The target is the sulfurtransferase complex subunit TusB from Methylococcales.

Target sequence: MLHIVSKVPLTTRLFDRLGTNENDSVIITGDAVITVMREGEWANYWAVVVTQMTVNVLSVDLAIRGLVESDLVSGLKLVDYSGFVDLTVVHPVMHSWH

Starting antibody Fv, with VH and VL each numbered sequentially: VH: EVQLVQSGPELKKPGASVKVSCKASGYTFTKYDMNWVRQAPGQGLEWMGWINTKKGKPTYADDFKGRFVFSLDTSVSTAYLQISSLKAEDTAVYYCERADFTDNWGQGTLVTVSS VL: DIQVTQSPSSLSASVGDRVTITCITSTDESWPLNWYQQKPGKVPKLLISGFFTLLPGVPSRFSGSGSGTDFTLTISSLQPEDVATYYCLQLKGTTQTFGQGTKVEIK

Here is the predicted structure of the unmutated complex.
């Protein structure tokens, strides 16, 4: 399953669900990209998730917000729109978190 | 290969200061934050806080706000823990740990405070 | 601050026994929970990260379980090399809190 995380605020319900699904992947887009900042409330939560599955972040949404990879939790995979489309092909089942 | 090498053991008197170093190698130092963890003899682990290695901004656990100061020298990929006005209760092993949950610890630095 | 109560504080068991260590947290808002092993004179070792995931090289006899405020580390068949102190770590936002530790010994 591909989890699409695009809106804030997040809840611990997201992370509880990710914890039970080893074969899932995450793509973080839109305003949700701010949640992967190293000092943020959710930084440690994402730091754990990246040890367990691929967590992708849409690079254009970072750039618009003035964020570079060194501002972020380590272990994220930065993808462009082409990479996002590829994830939707690989994962025919998707869940949008709003 | 990721390595965190800490400075050697310290023997201090009450009221003195100590500065523990943690030198990183095998990775880009400023991409990963650094935890500090204390363990008094025969006691459990205590999270002391962390430092953002890009911005140099520390965050301290409540019990460690005051005499404990985290700092950096990014030119030598080194994090520091400084303890001022040392007390006997500060006798402990102090660990640095890379704050990414990939199991990268320094070897620990024993600080002994005795009269 | 999060309060984390780990139990028991110590236990003694025979080789092959099932061992269970429990952490209880003061809030259900905290997540994820990690488990560490520390052998005498050694640095701590991360065994299990948040989603009960074993780190590479950790034996399959170790498992994590739980939800809400109650979390459990299980050793399905205790081995001599498992003699250590075990710590849980609770995360809430930027704050981390270790349990008091559980010392595991062989009878």
């Amino acid at each position: 399953m591909l989890h699409i995380v695009s809106k804030v605020p997040l809840t611990t319900r997201l992370f509880d669900r990710l914890g039970t699904n080893e074969n899932d992947s995450v793509i973080i887009t839109g305003d949700a990209v701010i949640t992967v900042m190293r000092e943020g409330e959710w930084a440690n939560y994402w730091a754990v998730v990246v040890t367990q599955m691929t967590v992708n972040v849409l690079s254009v949404d970072l750039a618009i917000r003035g964020l570079v990879e060194s501002d972020l939790v380590s272990g994220l995979k930065l993808v462009d729109y082409s990479g996002f489309v590829d994830l939707t092909v690989v994962h025919p089942v998707m869940h949008s978190w709003h | 290969e990721v390595q965190l090498v800490q400075s050697g053991p310290e023997l201090k008197k009450p009221g003195a200061s100590v500065k523990v170093s943690c030198k990183a190698s095998g990775y880009t130092f400023t991409k990963y934050d650094m935890n500090w963890v204390r363990q008094a003899p025969g006691q459990g682990l205590e999270w002391m806080g962390w430092i953002n290695t890009k911005k140099g901004k520390p965050t301290y656990a409540d019990d460690f706000k005051g005499r404990f100061v985290f700092s950096l020298d990014t030119s030598v990929s080194t994090a520091y823990l400084q303890i001022s006005s040392l007390k006997a209760e500060d006798t402990a092993v102090y660990y640095c740990e890379r704050a990414d949950f990939t199991d990268n610890w320094g070897q620990g630095t024993l600080v002994t405070v005795s009269s | 601050d999060i309060q984390v109560t780990q139990s028991p504080s110590s236990l003694s068991a025979s080789v092959g026994d099932r061992v269970t260590i429990t952490c209880i947290t003061s809030t259900d808002e905290s997540w994820p929970l990690n488990w560490y092993q520390q052998k005498p004179g050694k640095v701590p070792k991360l065994l299990i990260s948040g989603f009960f995931t074993l780190l590479p090289g950790v034996p399959s006899r170790f498992s994590g379980s739980g939800s809400g405020t109650d979390f459990t580390l299980t050793i399905s068949s205790l081995q001599p090399e498992d003699v250590a102190t075990y710590y849980c770590l609770q995360l809430k936002g930027t704050t981390q809190t270790f349990g008091q530790g559980t010392k595991v010994e062989i009878k």

All structures and binding outcomes described here come from computation rather than measurement.

What does VH K31Q do? VH Lys31, in CDR-H1, hydrogen-bonds to target Ser74 through the backbone. Predicted binding is essentially unchanged, so the starting design remains the baseline, the best design so far. Glutamine keeps the bond, probably because a backbone contact depends little on the side chain.

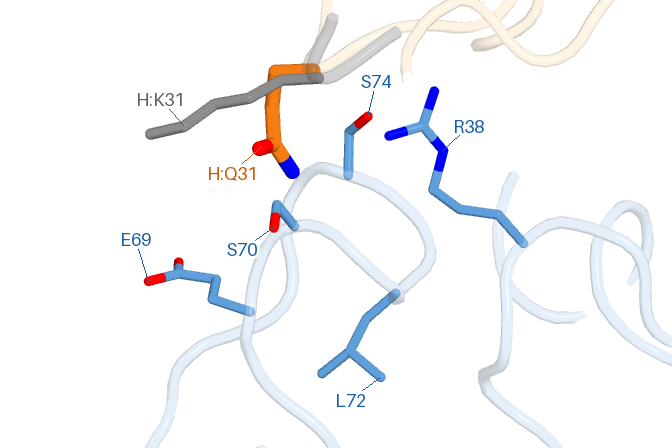
VH K31Q near target Arg38, Glu69, Ser70 and Ser74, with the old side chain in gray, the new one in orange and target residues in blue. Here and below, any dashes link polar atoms that lie close in one sampled model; the text counts only contacts that most of the models share.

How does VH K57R fare? VH Lys57, in CDR-H2, only grazes target Glu39. The substitution is computed to be neutral and is not kept. Arginine packs against Glu39 and forms a salt bridge with it, but the cost of stripping water from two charges may cancel the benefit.

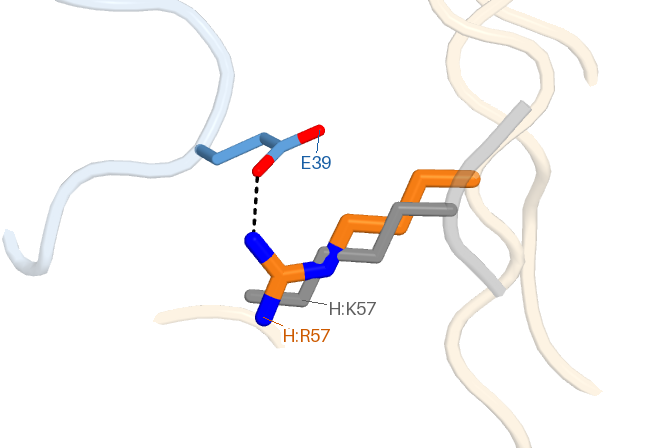
VH K57R beside target Glu39.

What follows from VL W31Y? In CDR-L1, VL Trp31 lies against target Phe15, Asp16, Tyr45 and Val48, with a hydrogen bond to Asp16 and a backbone bond to Tyr45. Predicted binding stays about level, and the baseline stands. Tyrosine loses both bonds but still covers Phe15, Tyr45 and Val48. Nearby, VL Pro32 leaves target Val48, while VL Ser49 gains a backbone bond to target Gln52, so the changes may roughly balance.

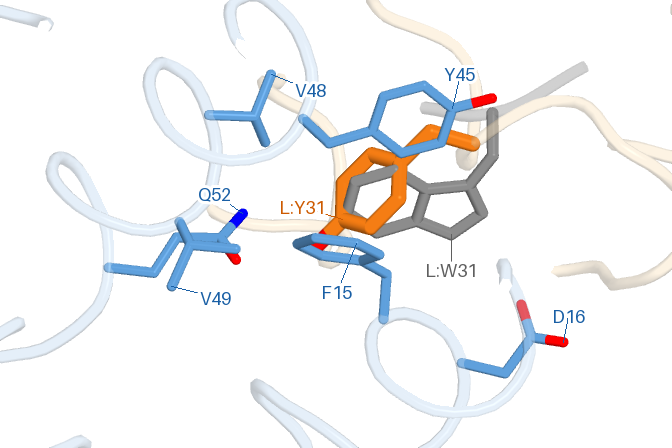
VL W31Y among target Phe15, Asp16, Tyr45, Val48, Val49 and Gln52.

What about adding a hydroxyl with VL F51Y? VL Phe51, in CDR-L2, rests on target Phe15, Leu18, Gly19, Val49 and Gln52. There is no appreciable predicted gain or loss, and phenylalanine stays. Tyrosine merely brushes target Asp16, which suggests that the original packing, extensive as it looks, contributes little.

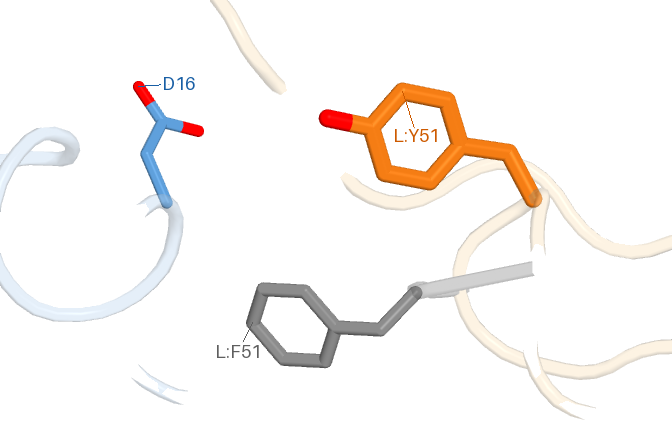
VL F51Y near target Asp16, with the old binder superimposed on the new pose.

What happens with the double mutant VH K57H/VL T95R? VH Lys57 is at the fringe of target Glu39, and VL Thr95, in CDR-L3, has no stable contact with the target. The pair is predicted to boost binding and becomes the baseline. VH His57 packs against Glu39 and hydrogen-bonds to it, VL Arg95 finds no lasting partner, and VL Phe51 slips off target Gly19. A compact ring may meet the carboxylate at less cost than a flexible lysine or arginine, although this mutant cannot separate the two substitutions.

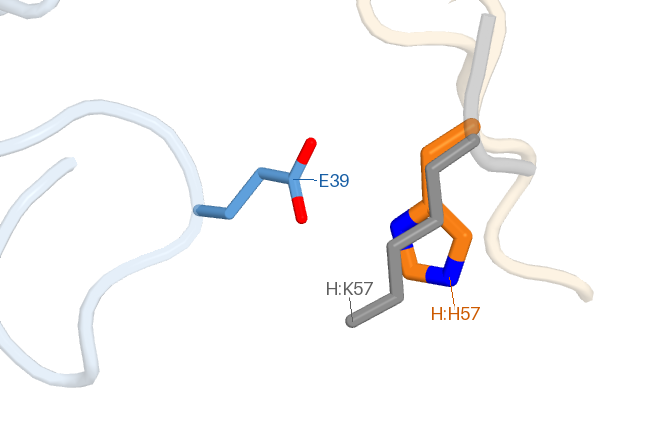
VH K57H beside target Glu39.

Where does VH Y32V lead? VH Tyr32, in CDR-H1, leans on target Ser74. Predicted binding is much the same, so valine is not adopted. It makes only glancing contact with target Arg38 and Ser74, and VH Lys31 loses its bond to Ser74, while VL Phe51 returns to target Gly19. The contacts with Ser74 appear to be dispensable.

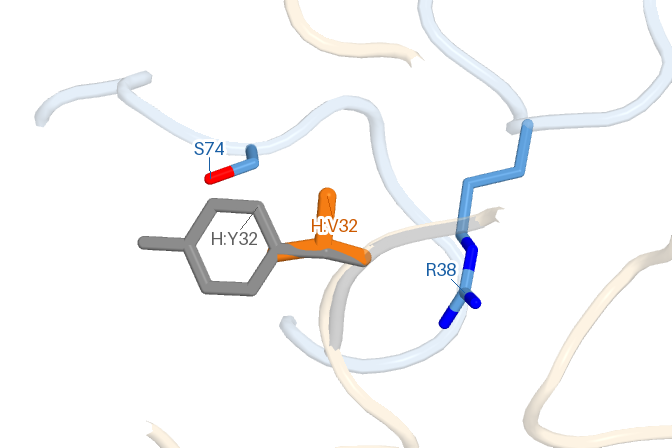
VH Y32V near target Arg38 and Ser74.

How does the target respond to VL L91I? VL Leu91, in CDR-L3, sits against target Asn44. The swap is computed to be neutral, and leucine remains. Isoleucine touches the same residue, so either aliphatic shape seems to fill the space.

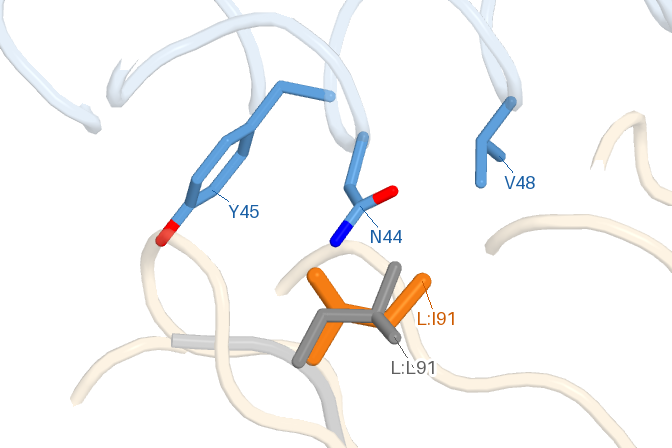
VL L91I with target Asn44, Tyr45 and Val48.

What does VH T53N/F101R bring? VH Thr53, in CDR-H2, hydrogen-bonds to target Arg38, and VH Phe101, in CDR-H3, lies on Asn44, Ala47 and Val48 of a target helix. Predicted binding is far weaker, and the mutant is dropped. No reliable bound arrangement emerges, so there are no new contacts to read. Asparagine may be unable to reproduce the threonine's bond, or arginine may place a charge on a largely nonpolar patch; either or both could be responsible.

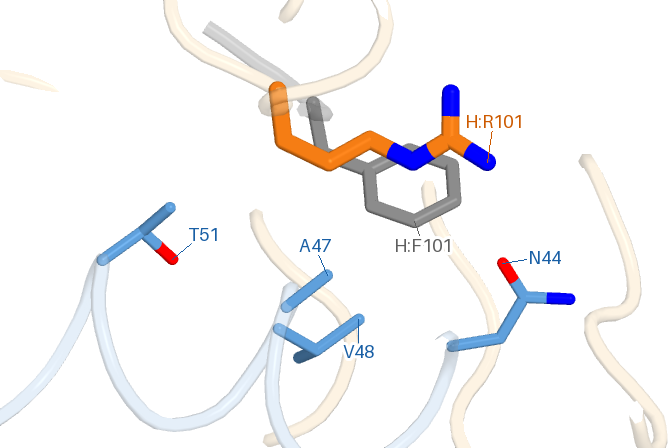
VH F101R with target Asn44, Ala47, Val48 and Thr51.

What is the effect of two aromatic substitutions, VH T53W/K54Y? Next to the bond between VH Thr53 and target Arg38, VH Lys54 packs against and hydrogen-bonds to target Ser70, and forms a salt bridge with target Asp71. The result is a large predicted loss, leaving the baseline in place. The model cannot place this mutant on the target with confidence. Tryptophan may crowd Arg38, but the pair alone does not show which substitution is at fault.

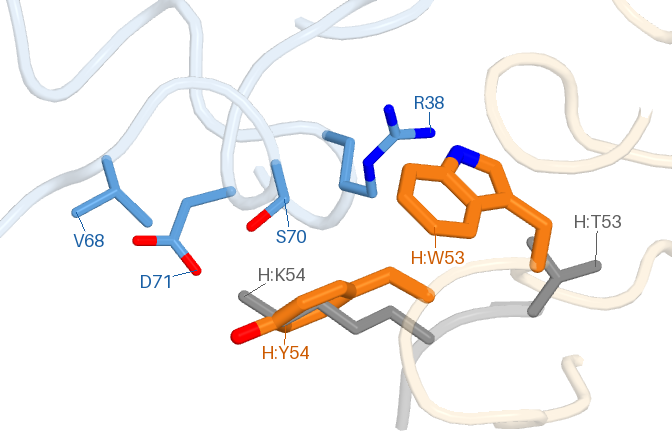
VH T53W/K54Y with target Arg38, Val68, Ser70 and Asp71.

And VH T53V by itself? This puts a methyl group in place of the hydroxyl of VH Thr53, the hydrogen-bond partner of target Arg38. It is predicted to weaken binding and is set aside. Valine hardly reaches Arg38, and added packing of VL Phe51 on target Phe15, Gly19 and Val48 does not compensate. Since valine nearly matches threonine in shape, the hydroxyl is probably what matters. Its loss may also have contributed in both double mutants that replaced this residue.

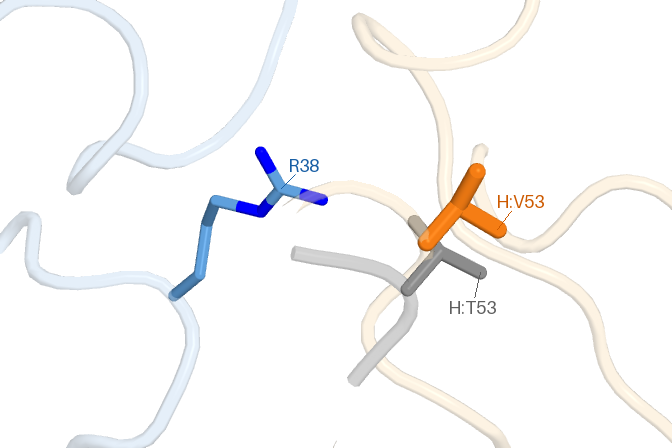
VH T53V beside target Arg38.

What comes of VH W50K? VH Trp50, in CDR-H2, presses against target Glu39. Predicted binding is stronger, and this mutant becomes the baseline. Lysine itself only skims target Arg38 and Asn44, and the new contacts appear in CDR-L3. VL Gly93 forms backbone-to-backbone hydrogen bonds with target Glu41 and Asn44, and VL Thr94 packs against Glu39. Removing the bulky indole plausibly lets this stretch of the target settle closer to VL, and a positive charge may suit its glutamates.

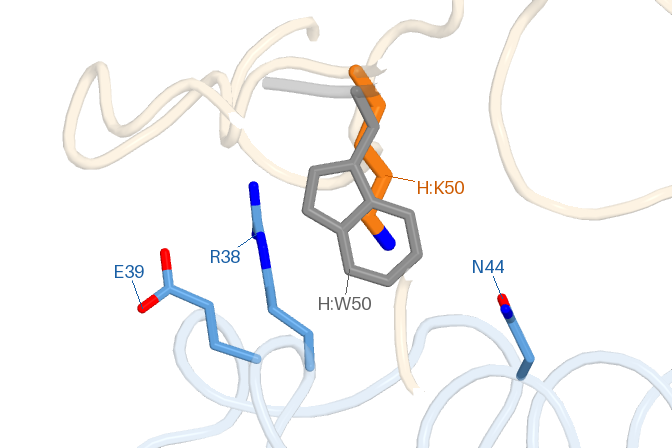
VH W50K with target Arg38, Glu39 and Asn44.

How does VH K54Y behave alone? In the current baseline, VH Lys54 packs against target Ser70 and hydrogen-bonds to it. The substitution is predicted to strengthen binding and joins the baseline. Tyrosine keeps the packing without the bond, and VL Phe51 moves off target Leu18. A broad, rigid ring may cover the helix at Ser70 better than lysine, though the contacts do not fully explain the gain. The result points to tryptophan as the likelier problem in VH T53W/K54Y, with the caveat that the baseline has since changed.

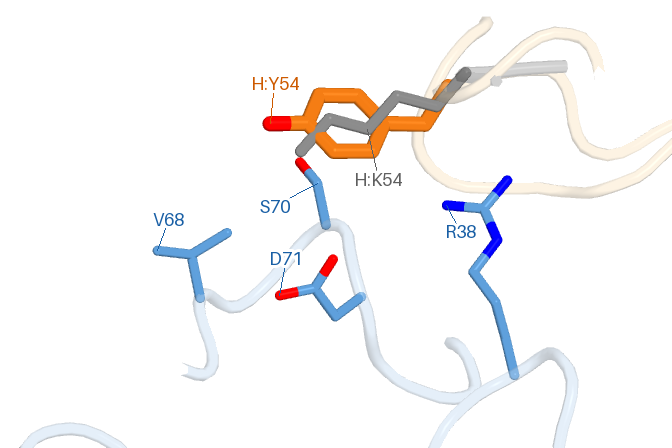
VH K54Y with target Arg38, Val68, Ser70 and Asp71.

What does VL F51P do to the interface? By now VL Phe51 has only a faint contact with target Asp16. Predicted binding holds about steady, and the substitution is not carried forward. Proline makes no persistent contact, while VL Ser49 gains a hydrogen bond to target Thr51. As with tyrosine, the result suggests that little depends on this side chain.

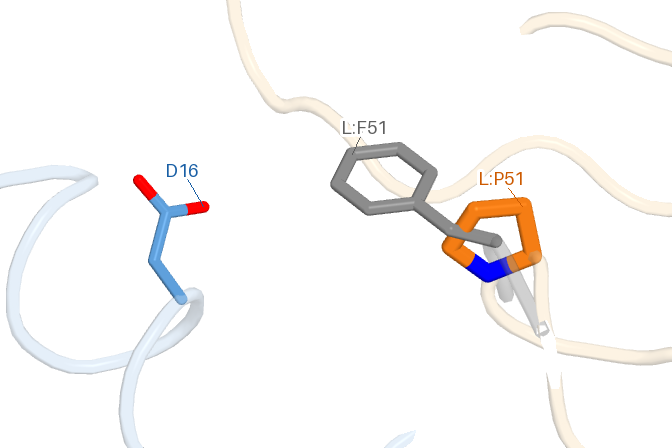
VL F51P near target Asp16.

What if VL R95T restores the starting residue? In this baseline, VL Arg95 has a backbone hydrogen bond to target Asn44. The reversal is computed to be neutral, so arginine is retained. Threonine makes the same bond. This suggests that histidine supplied the earlier gain from VH K57H/VL T95R, although the surroundings now differ.

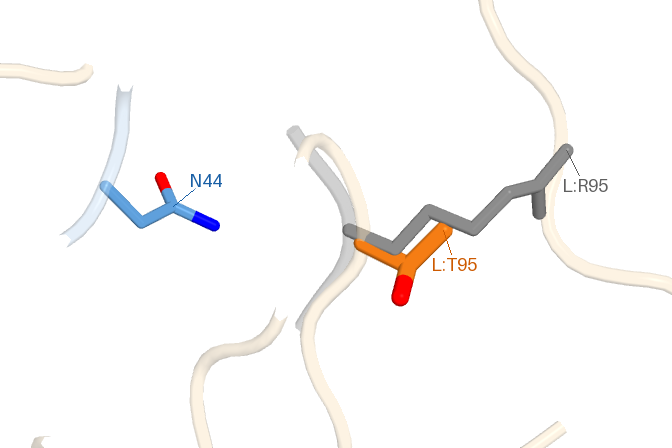
VL R95T beside target Asn44.

How does VL W31K compare? VL Trp31 now lies against target Thr12 and Tyr45 and has a backbone bond to Tyr45. Predicted binding hardly moves, and tryptophan stays. Lysine gives up the packing but keeps the bond. With tyrosine also tolerated earlier, even without that bond, no single contact at this position looks essential.

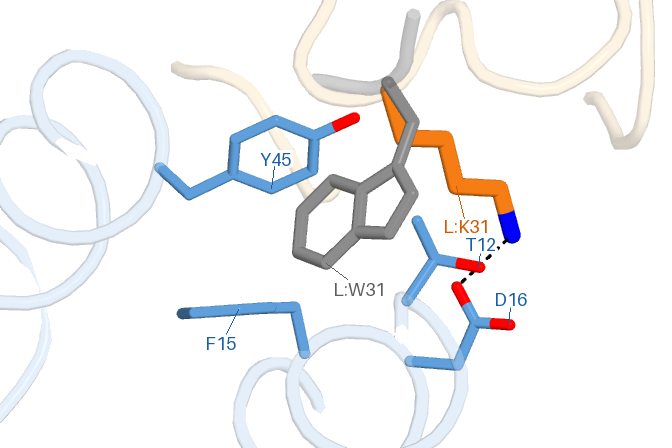
VL W31K with target Thr12, Phe15, Asp16 and Tyr45.

What results from VH D100G? VH Asp100, in CDR-H3, makes only light contact with target Ala47, Thr51 and Ser74. The substitution is predicted to diminish binding sharply and is discarded. The antibody adopts a different pose, with glycine just brushing target Thr20 and Gln52. The aspartate's sparse contacts do not explain so large an effect. It may hold CDR-H3 in shape, whereas glycine would let the loop flex.

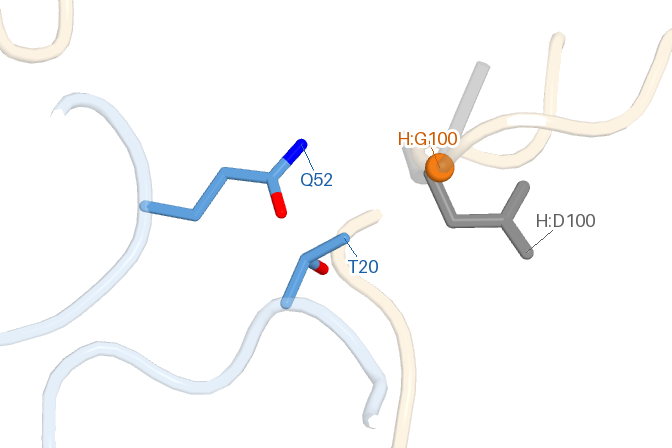
VH D100G near target Thr20 and Gln52, with the old binder superimposed on the new pose.

What does VH D33N/Y54R yield? VH Asp33, in CDR-H1, forms a salt bridge with target Arg38, and VH Tyr54 rests on target Ser70. The pair is computed to be strongly unfavorable, and the baseline is kept. No trustworthy complex is obtained. Removing a negative partner of Arg38 while adding a positive charge nearby could disrupt the site, but the effects of the two substitutions cannot be separated.

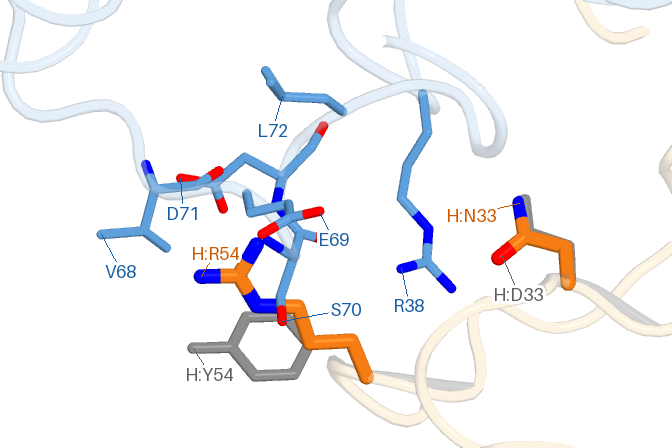
VH D33N/Y54R with target Arg38, Val68, Ser70 and Asp71, the mutant superimposed on the earlier design's pose.

The best design overall carries VH W50K/K54Y/K57H and VL T95R. Its interface is modelled with confidence, and its predicted binding is far stronger than that of the starting design.

Final sequence: VH: EVQLVQSGPELKKPGASVKVSCKASGYTFTKYDMNWVRQAPGQGLEWMGKINTYKGHPTYADDFKGRFVFSLDTSVSTAYLQISSLKAEDTAVYYCERADFTDNWGQGTLVTVSS VL: DIQVTQSPSSLSASVGDRVTITCITSTDESWPLNWYQQKPGKVPKLLISGFFTLLPGVPSRFSGSGSGTDFTLTISSLQPEDVATYYCLQLKGTRQTFGQGTKVEIK

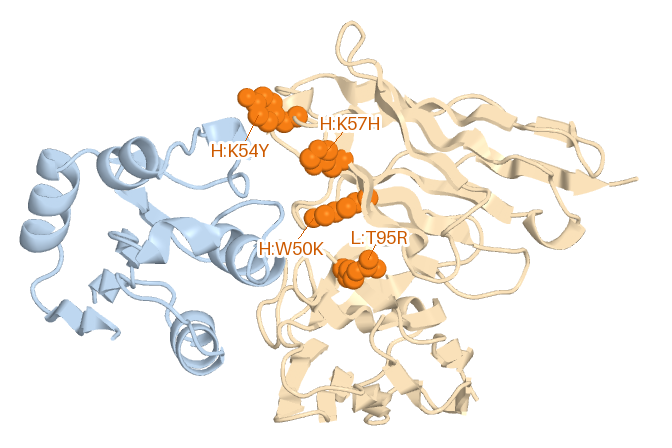
The final complex, with the target in pale blue, the binder in pale orange and side chains that differ from the start as orange spheres.

The predictions favor a binder that closely engages the target loop at Arg38 and Glu39. Arg38 takes a negative charge from VH Asp33 and hydrogen bonds from VH Thr53, VH Asn52 and the backbone at VH Thr30. Of these, the small hydroxyl side chain of VH Thr53 has the most direct support. Glu39 appears best served by histidine at VH 57, and by the slimmer lysine rather than tryptophan at VH 50, which seems to let VL Gly93 pair with the target backbone at Glu41 and Asn44.

On the neighboring helices, the predictions favor tyrosine at VH 54 over target Ser70, flanked in the final model by salt bridges from VH Lys31 and VH Lys55 to target Glu69 and Asp71. The nonpolar patch at target Ala47 and Val48 is covered by VH Phe101, though that residue is never tested alone. VH 31 and 32 and VL 31, 51, 91 and 95 tolerate the alternatives tried.

The changes to avoid are removing the hydroxyl at VH 53 and putting glycine in place of VH Asp100. On the weaker evidence of double mutants, the predictions also disfavor a bulky residue at VH 53, a charge at VH 101, and neutralizing VH Asp33 while adding arginine at VH 54.